Engineer: The target is a bacterial TetR family transcriptional regulator: MFCHVAPRPRNAEATRAAILNAARERFARESYDDVGMRDIAGDVGVDAALVSRYFGSKEDLFVNVLDSCDNGAELMAGDRADFGHRIAHEVVFEGKSESKLKGLLILLRSIGSAKAMELVQRTGNERFFNPFAAWVGGHDAAPRARLAAAFIMGMAVSREITGGFSLTPDQCERMADRMAAILQDIIDG

The starting nanobody, numbered sequentially along its chain, is: QVQLVESGGGLVQSGDSLRLSCTASGRLSYINILGWYRQAPGKRRELVADIFAGGSTDYADSVKGRFTISRDNTKDTVYLQMNSLKPEDTAVYYCNAERIAKFRDYWGKGTQVTVSS

Analyst: All structures here are modeled, so every effect on binding is a prediction, not a measurement.

Engineer: With Phe52Tyr and Ile100Leu in the binder, would the complex be more or less stable?

Analyst: Less stable, by prediction. In the parent sequence, CDR2's Phe52 rests against target Arg53 and Tyr54, while CDR3's Ile100 meets target Arg16, Leu20 and Phe55. The mutant has no reliable pose, so neither the added hydroxyl nor the shifted branch can be singled out.

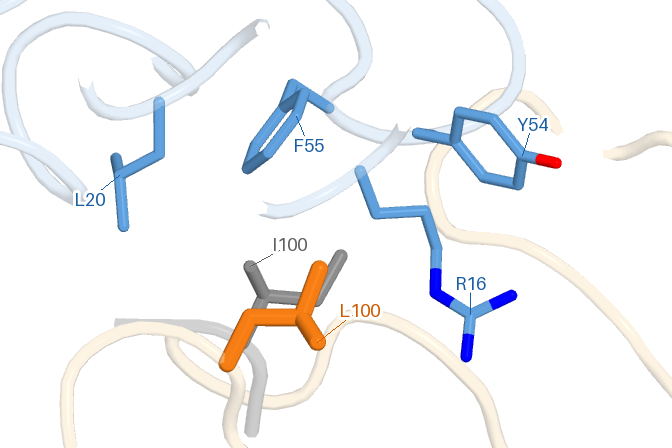
Ile100Leu beside target Arg16, Leu20, Tyr54 and Phe55, with the old side chain gray, the new orange and the target blue. The close-ups each come from a single predicted structure, whose polar contacts are dashed; the discussion ignores those that don't recur across predictions.

Engineer: What is the expected effect of Ile33Gln with Ala53Phe?

Analyst: Much weaker predicted binding, with no trustworthy placement. CDR1's Ile33 normally touches target Arg16 and Tyr54, and CDR2's Ala53 touches target Phe55. Glutamine may be too polar for its site, or the ring may fit poorly.

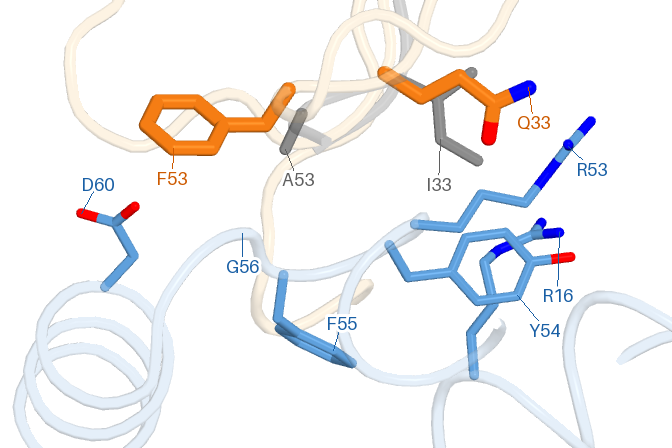
Ala53Phe and Ile33Gln, overlaid on the parent's pose, near target Arg16, Tyr54 and Phe55.

Engineer: Is Tyr30Arg with Gly54Asp affinity-enhancing, affinity-reducing or neutral?

Analyst: Affinity-enhancing in the model, so this becomes the parent sequence. CDR1's Tyr30 lies against target Val63 and Asp67; arginine instead forms salt bridges with target Asp67 and Glu126. In CDR2, Asp54 trades glycine's backbone hydrogen bond to target Arg53 for packing against that residue and Ser52. Both new charges complement their surroundings, so either may help.

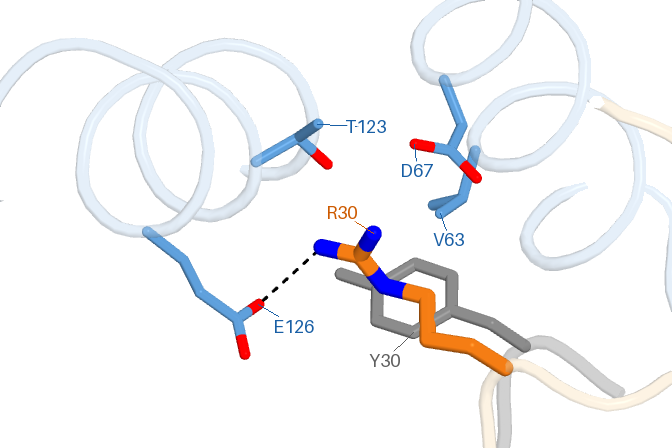
Tyr30Arg with target Val63, Asp67, Thr123 and Glu126.

Engineer: Is binding preserved with Asn32Asp and Asp54Asn?

Analyst: No, it is predicted to fall sharply, and the pose becomes uncertain. CDR1's Asn32 hydrogen-bonds to target Asn64 and the backbone of Tyr54, and aspartate lacks its donor group. Binder position 54 also loses its charge beside target Arg53, so the cause remains open.

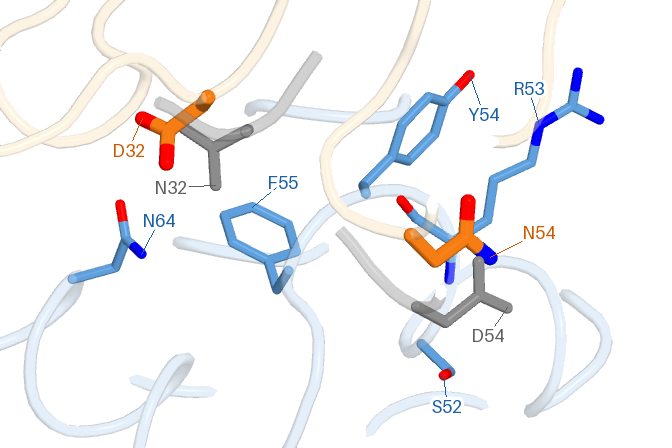
Asp54Asn and Asn32Asp with target Ser52, Arg53, Tyr54 and Asn64.

Engineer: Is it true that Ile33Leu with Phe52Leu would leave binding unaffected?

Analyst: No, modeled binding drops steeply, leaving no dependable pose. Both original residues touch target Tyr54. Leucine keeps them hydrophobic but alters one's branching and removes the other's ring, suggesting that shape matters here.

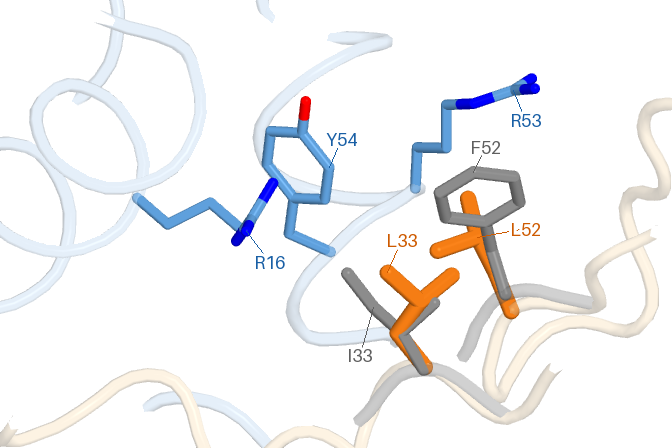
Ile33Leu and Phe52Leu, overlaid on the parent's pose, with target Arg16, Arg53 and Tyr54.

Engineer: Would ordering Arg99Ser with Asp105Asn give me a better binder?

Analyst: Yes, a better predicted binder, and both CDR3 mutations carry forward. Ser99 gives up arginine's salt bridge to target Asp67 and finds no lasting partner. Asn105 grazes target Arg10 and Glu13, where aspartate had no stable contact. Binder Arg30 now also leans on target Val63. These contacts don't clearly explain the gain.

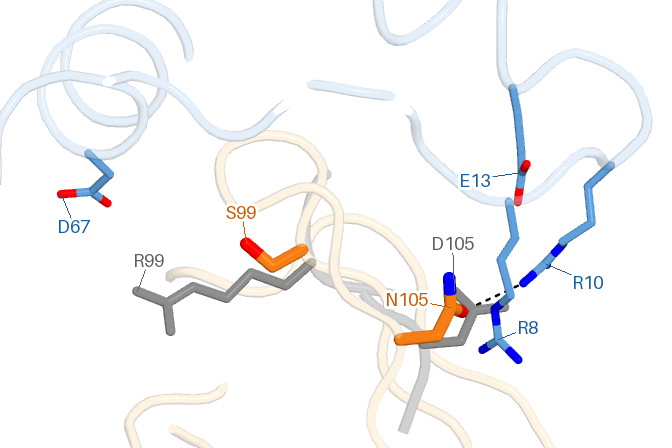
Asp105Asn and Arg99Ser with target Arg10, Glu13 and Asp67.

Engineer: Would Ile33Gln with the reversal Asn105Asp make the complex more or less stable?

Analyst: Less stable, as computed. Gln33 hydrogen-bonds to target Arg16 and touches Arg8 but leaves Tyr54, while Asp105 loses asparagine's faint contacts. The binder shifts, bringing its Asn96 and Glu98 to target Arg8. The new polar bonds apparently don't repay what is lost.

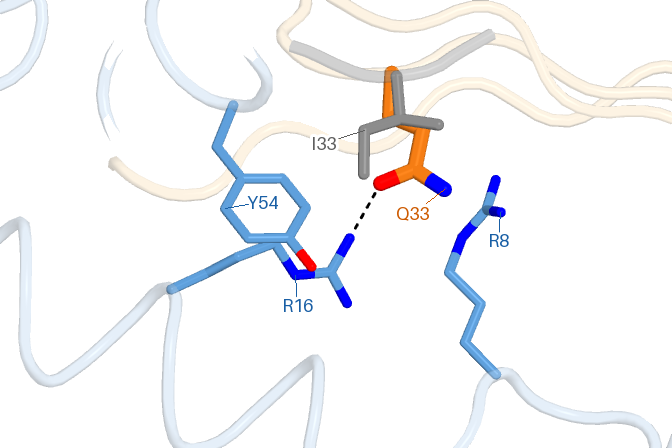
Ile33Gln with target Arg8, Arg16 and Tyr54.

Engineer: What should I expect from Asn32His with Ile100Pro?

Analyst: A large predicted loss of binding, without a credible pose. Histidine may not reproduce Asn32's hydrogen bonds to target Tyr54 and Asn64. Proline constrains CDR3 and may not reach target Leu20 and Phe55 as isoleucine does. Either could be responsible.

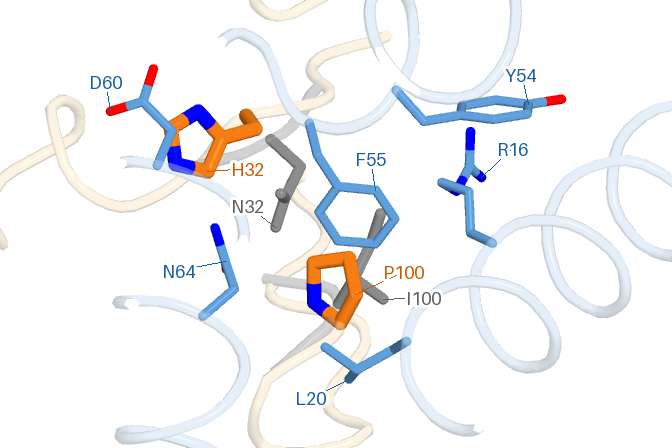
Ile100Pro and Asn32His with target Arg16, Leu20, Tyr54, Phe55 and Asn64.

Engineer: How would you categorise Arg30Lys with Glu98Asp?

Analyst: Strongly affinity-reducing by prediction, with no settled pose. In the parent sequence, Arg30 bridges target Asp67 and Glu126, and CDR3's Glu98 pairs with target Arg10 and Arg16. Both charges survive, so arginine's broad tip or glutamate's reach may matter.

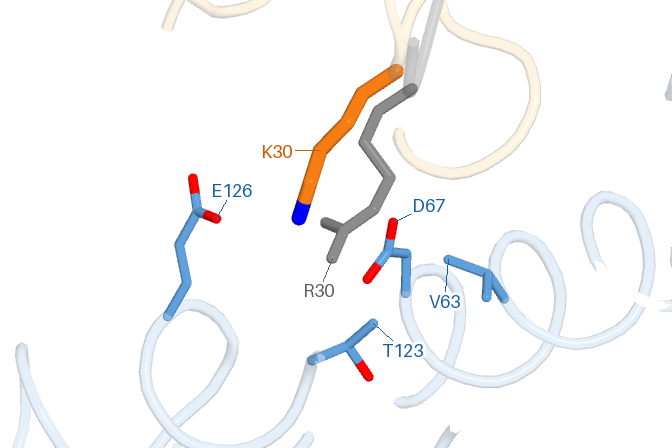
Arg30Lys with target Val63, Asp67, Thr123 and Glu126.

Engineer: Does binding hold up with Arg27Met and Asp54Ser?

Analyst: No, the model has it reduced. In CDR1, Met27 touches target Glu126 but cannot keep arginine's salt bridge. Ser54 makes a backbone hydrogen bond to target Arg53 but leaves Ser52, and the binder slides into contact with target Arg8. Losing either complementary charge could be the cost.

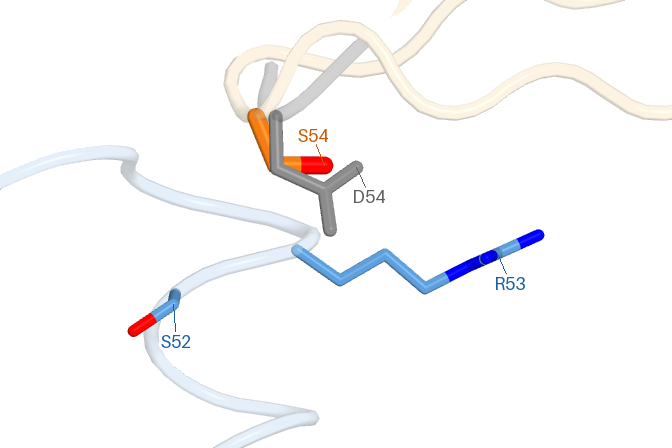
Asp54Ser with target Ser52 and Arg53.

Engineer: Would Ile31Leu with Phe103Asp leave binding unchanged?

Analyst: No, predicted binding rises, making this the parent sequence. CDR1 position 31 has no persistent target contact before or after. CDR3's Phe103 only brushes target Ala17 and Leu20, while Asp103 sits near target Glu13, normally an unfavorable pairing. The pose shifts and binder Arg27 packs against target Glu126, but the gain has no clear explanation.

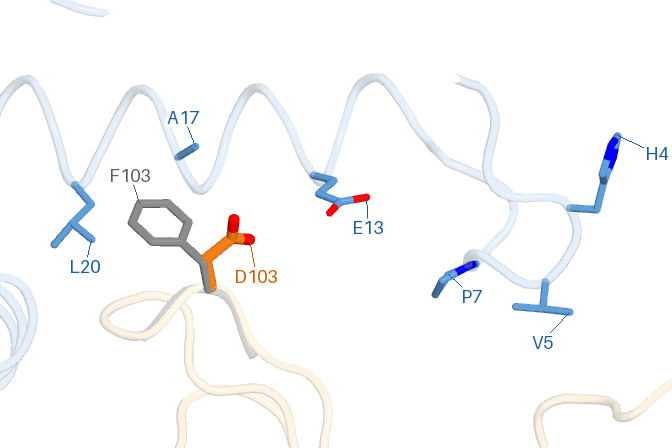
Phe103Asp with target Glu13, Ala17 and Leu20.

Engineer: Would I get a better binder by ordering Phe52Tyr with Glu98Gln?

Analyst: No, an equivalent one by prediction, so the parent sequence stays. Tyr52 keeps the ring's contacts with target Arg53 and Tyr54, and Gln98 replaces the salt bridge to target Arg16 with a hydrogen bond. This hints that Ile100Leu caused the first mutant's loss, though the backgrounds differ.

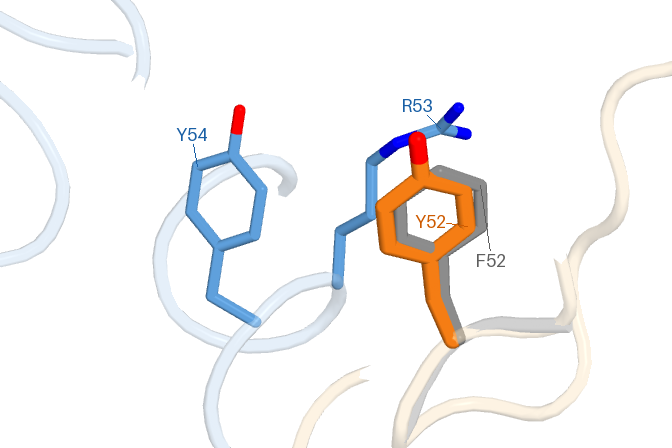
Phe52Tyr with target Arg53 and Tyr54.

Engineer: Is the complex more or less stable with Ser56Arg and Ala101Tyr?

Analyst: Far less stable in the model, with no convincing pose. CDR2's Ser56 hydrogen-bonds to target Arg53, which another arginine could repel. CDR3's Ala101 nestles against target Asn64, Asp67 and Ser68, where tyrosine may not fit.

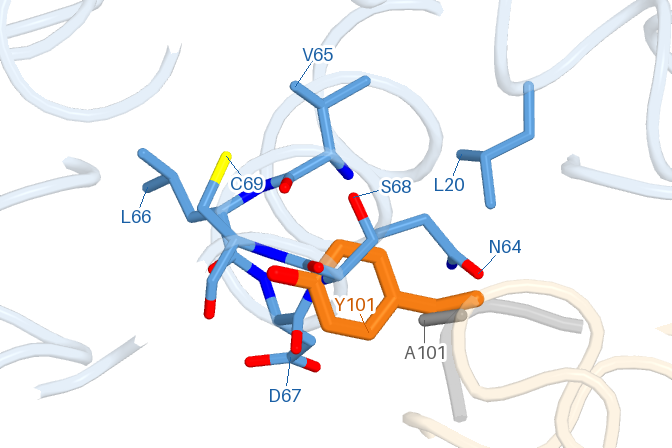
Ala101Tyr, overlaid on the parent's pose, with target Asn64, Asp67 and Ser68.

Engineer: What is the expected effect of Ala53Lys with Asp54Glu?

Analyst: Essentially none is expected, and neither is kept. Lys53 retains alanine's contacts and extends to target Gly56 and Asp60, while Glu54 packs like aspartate. Binder Tyr37 picks up target Pro7, but binder Asn32 loses its bond to target Asn64, so gains and losses may cancel.

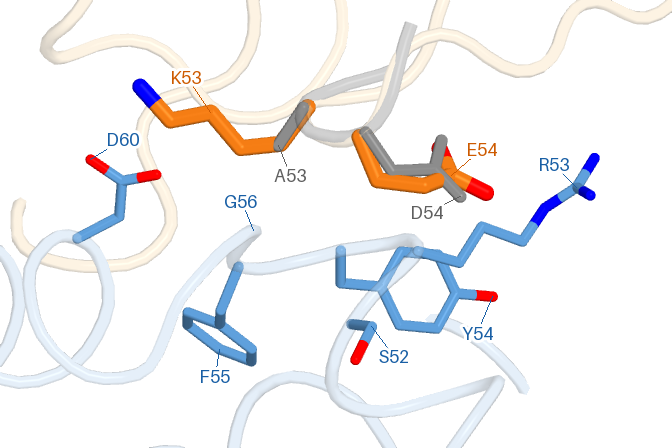
Ala53Lys and Asp54Glu with target Ser52, Arg53, Phe55, Gly56 and Asp60.

Engineer: Which category fits Lys102Leu with Asp103Gly?

Analyst: Affinity-neutral, as modeled, so the parent sequence stands. In CDR3, Leu102 loses lysine's hydrogen bond to the backbone of target Asp67 and only skims that residue. Gly103 removes the like charge near target Glu13. The effects may be small or offsetting.

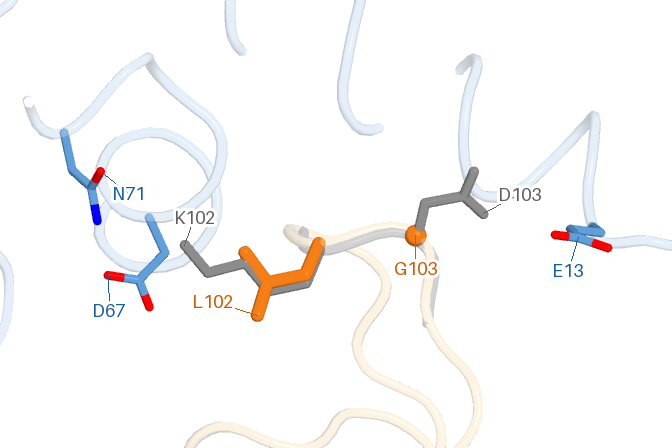
Lys102Leu and Asp103Gly with target Glu13, Asp67 and Asn71.

Engineer: Is binding preserved with Arg30Asn and Ile100Ser?

Analyst: No, it is predicted to drop greatly. Asn30 loses the salt bridge to target Asp67 and hardly reaches Val63. Ser100 keeps target Phe55 but loses Arg16 and Leu20. The pose moves, and binder Arg27 stops packing against target Glu126. Both replacements are probably too short, though their effects can't be separated.

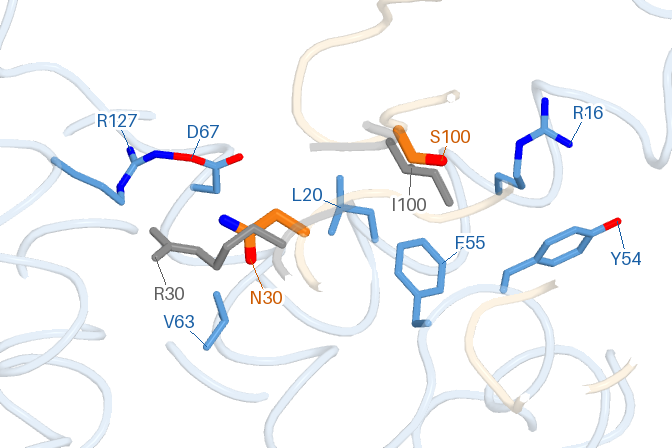
Ile100Ser and Arg30Asn with target Arg16, Leu20, Phe55, Val63 and Asp67.

Engineer: Which design comes out best overall?

Analyst: The one carrying Tyr30Arg, Ile31Leu, Gly54Asp, Arg99Ser, Phe103Asp and Asp105Asn. It is predicted to bind far better than the start, with a confidently modeled interface: QVQLVESGGGLVQSGDSLRLSCTASGRLSRLNILGWYRQAPGKRRELVADIFADGSTDYADSVKGRFTISRDNTKDTVYLQMNSLKPEDTAVYYCNAESIAKDRNYWGKGTQVTVSS

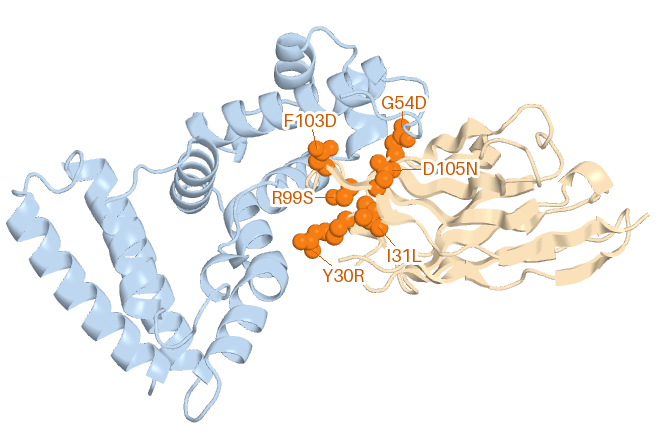
The final complex, with the target pale blue, the binder pale orange and side chains that differ from the start as orange spheres.

Engineer: What does this target want from a binder?

Analyst: The predictions favor binder arginines at 27 and 30, facing target Glu126 and Asp67. They favor closely fitting nonpolar side chains: Ile33 and an aromatic residue at 52 against target Tyr54, and Ile100 against target Arg16, Leu20 and Phe55. The binder's polar contacts come from Asn32 to target Tyr54 and Asn64, Ser56 to target Arg53, and glutamate or glutamine at 98 to target Arg16. An acidic residue at 54 suits target Arg53, and a small one at 101 appears to suit the surface by Ser68. Binder positions 102 and 103 seem more forgiving.

The models argue against shortening binder residues 30, 98 or 100, replacing Asn32 or Ile33, and putting bulk at 101 or positive charge at 56. Because the mutations come in pairs, each single-position preference remains an inference.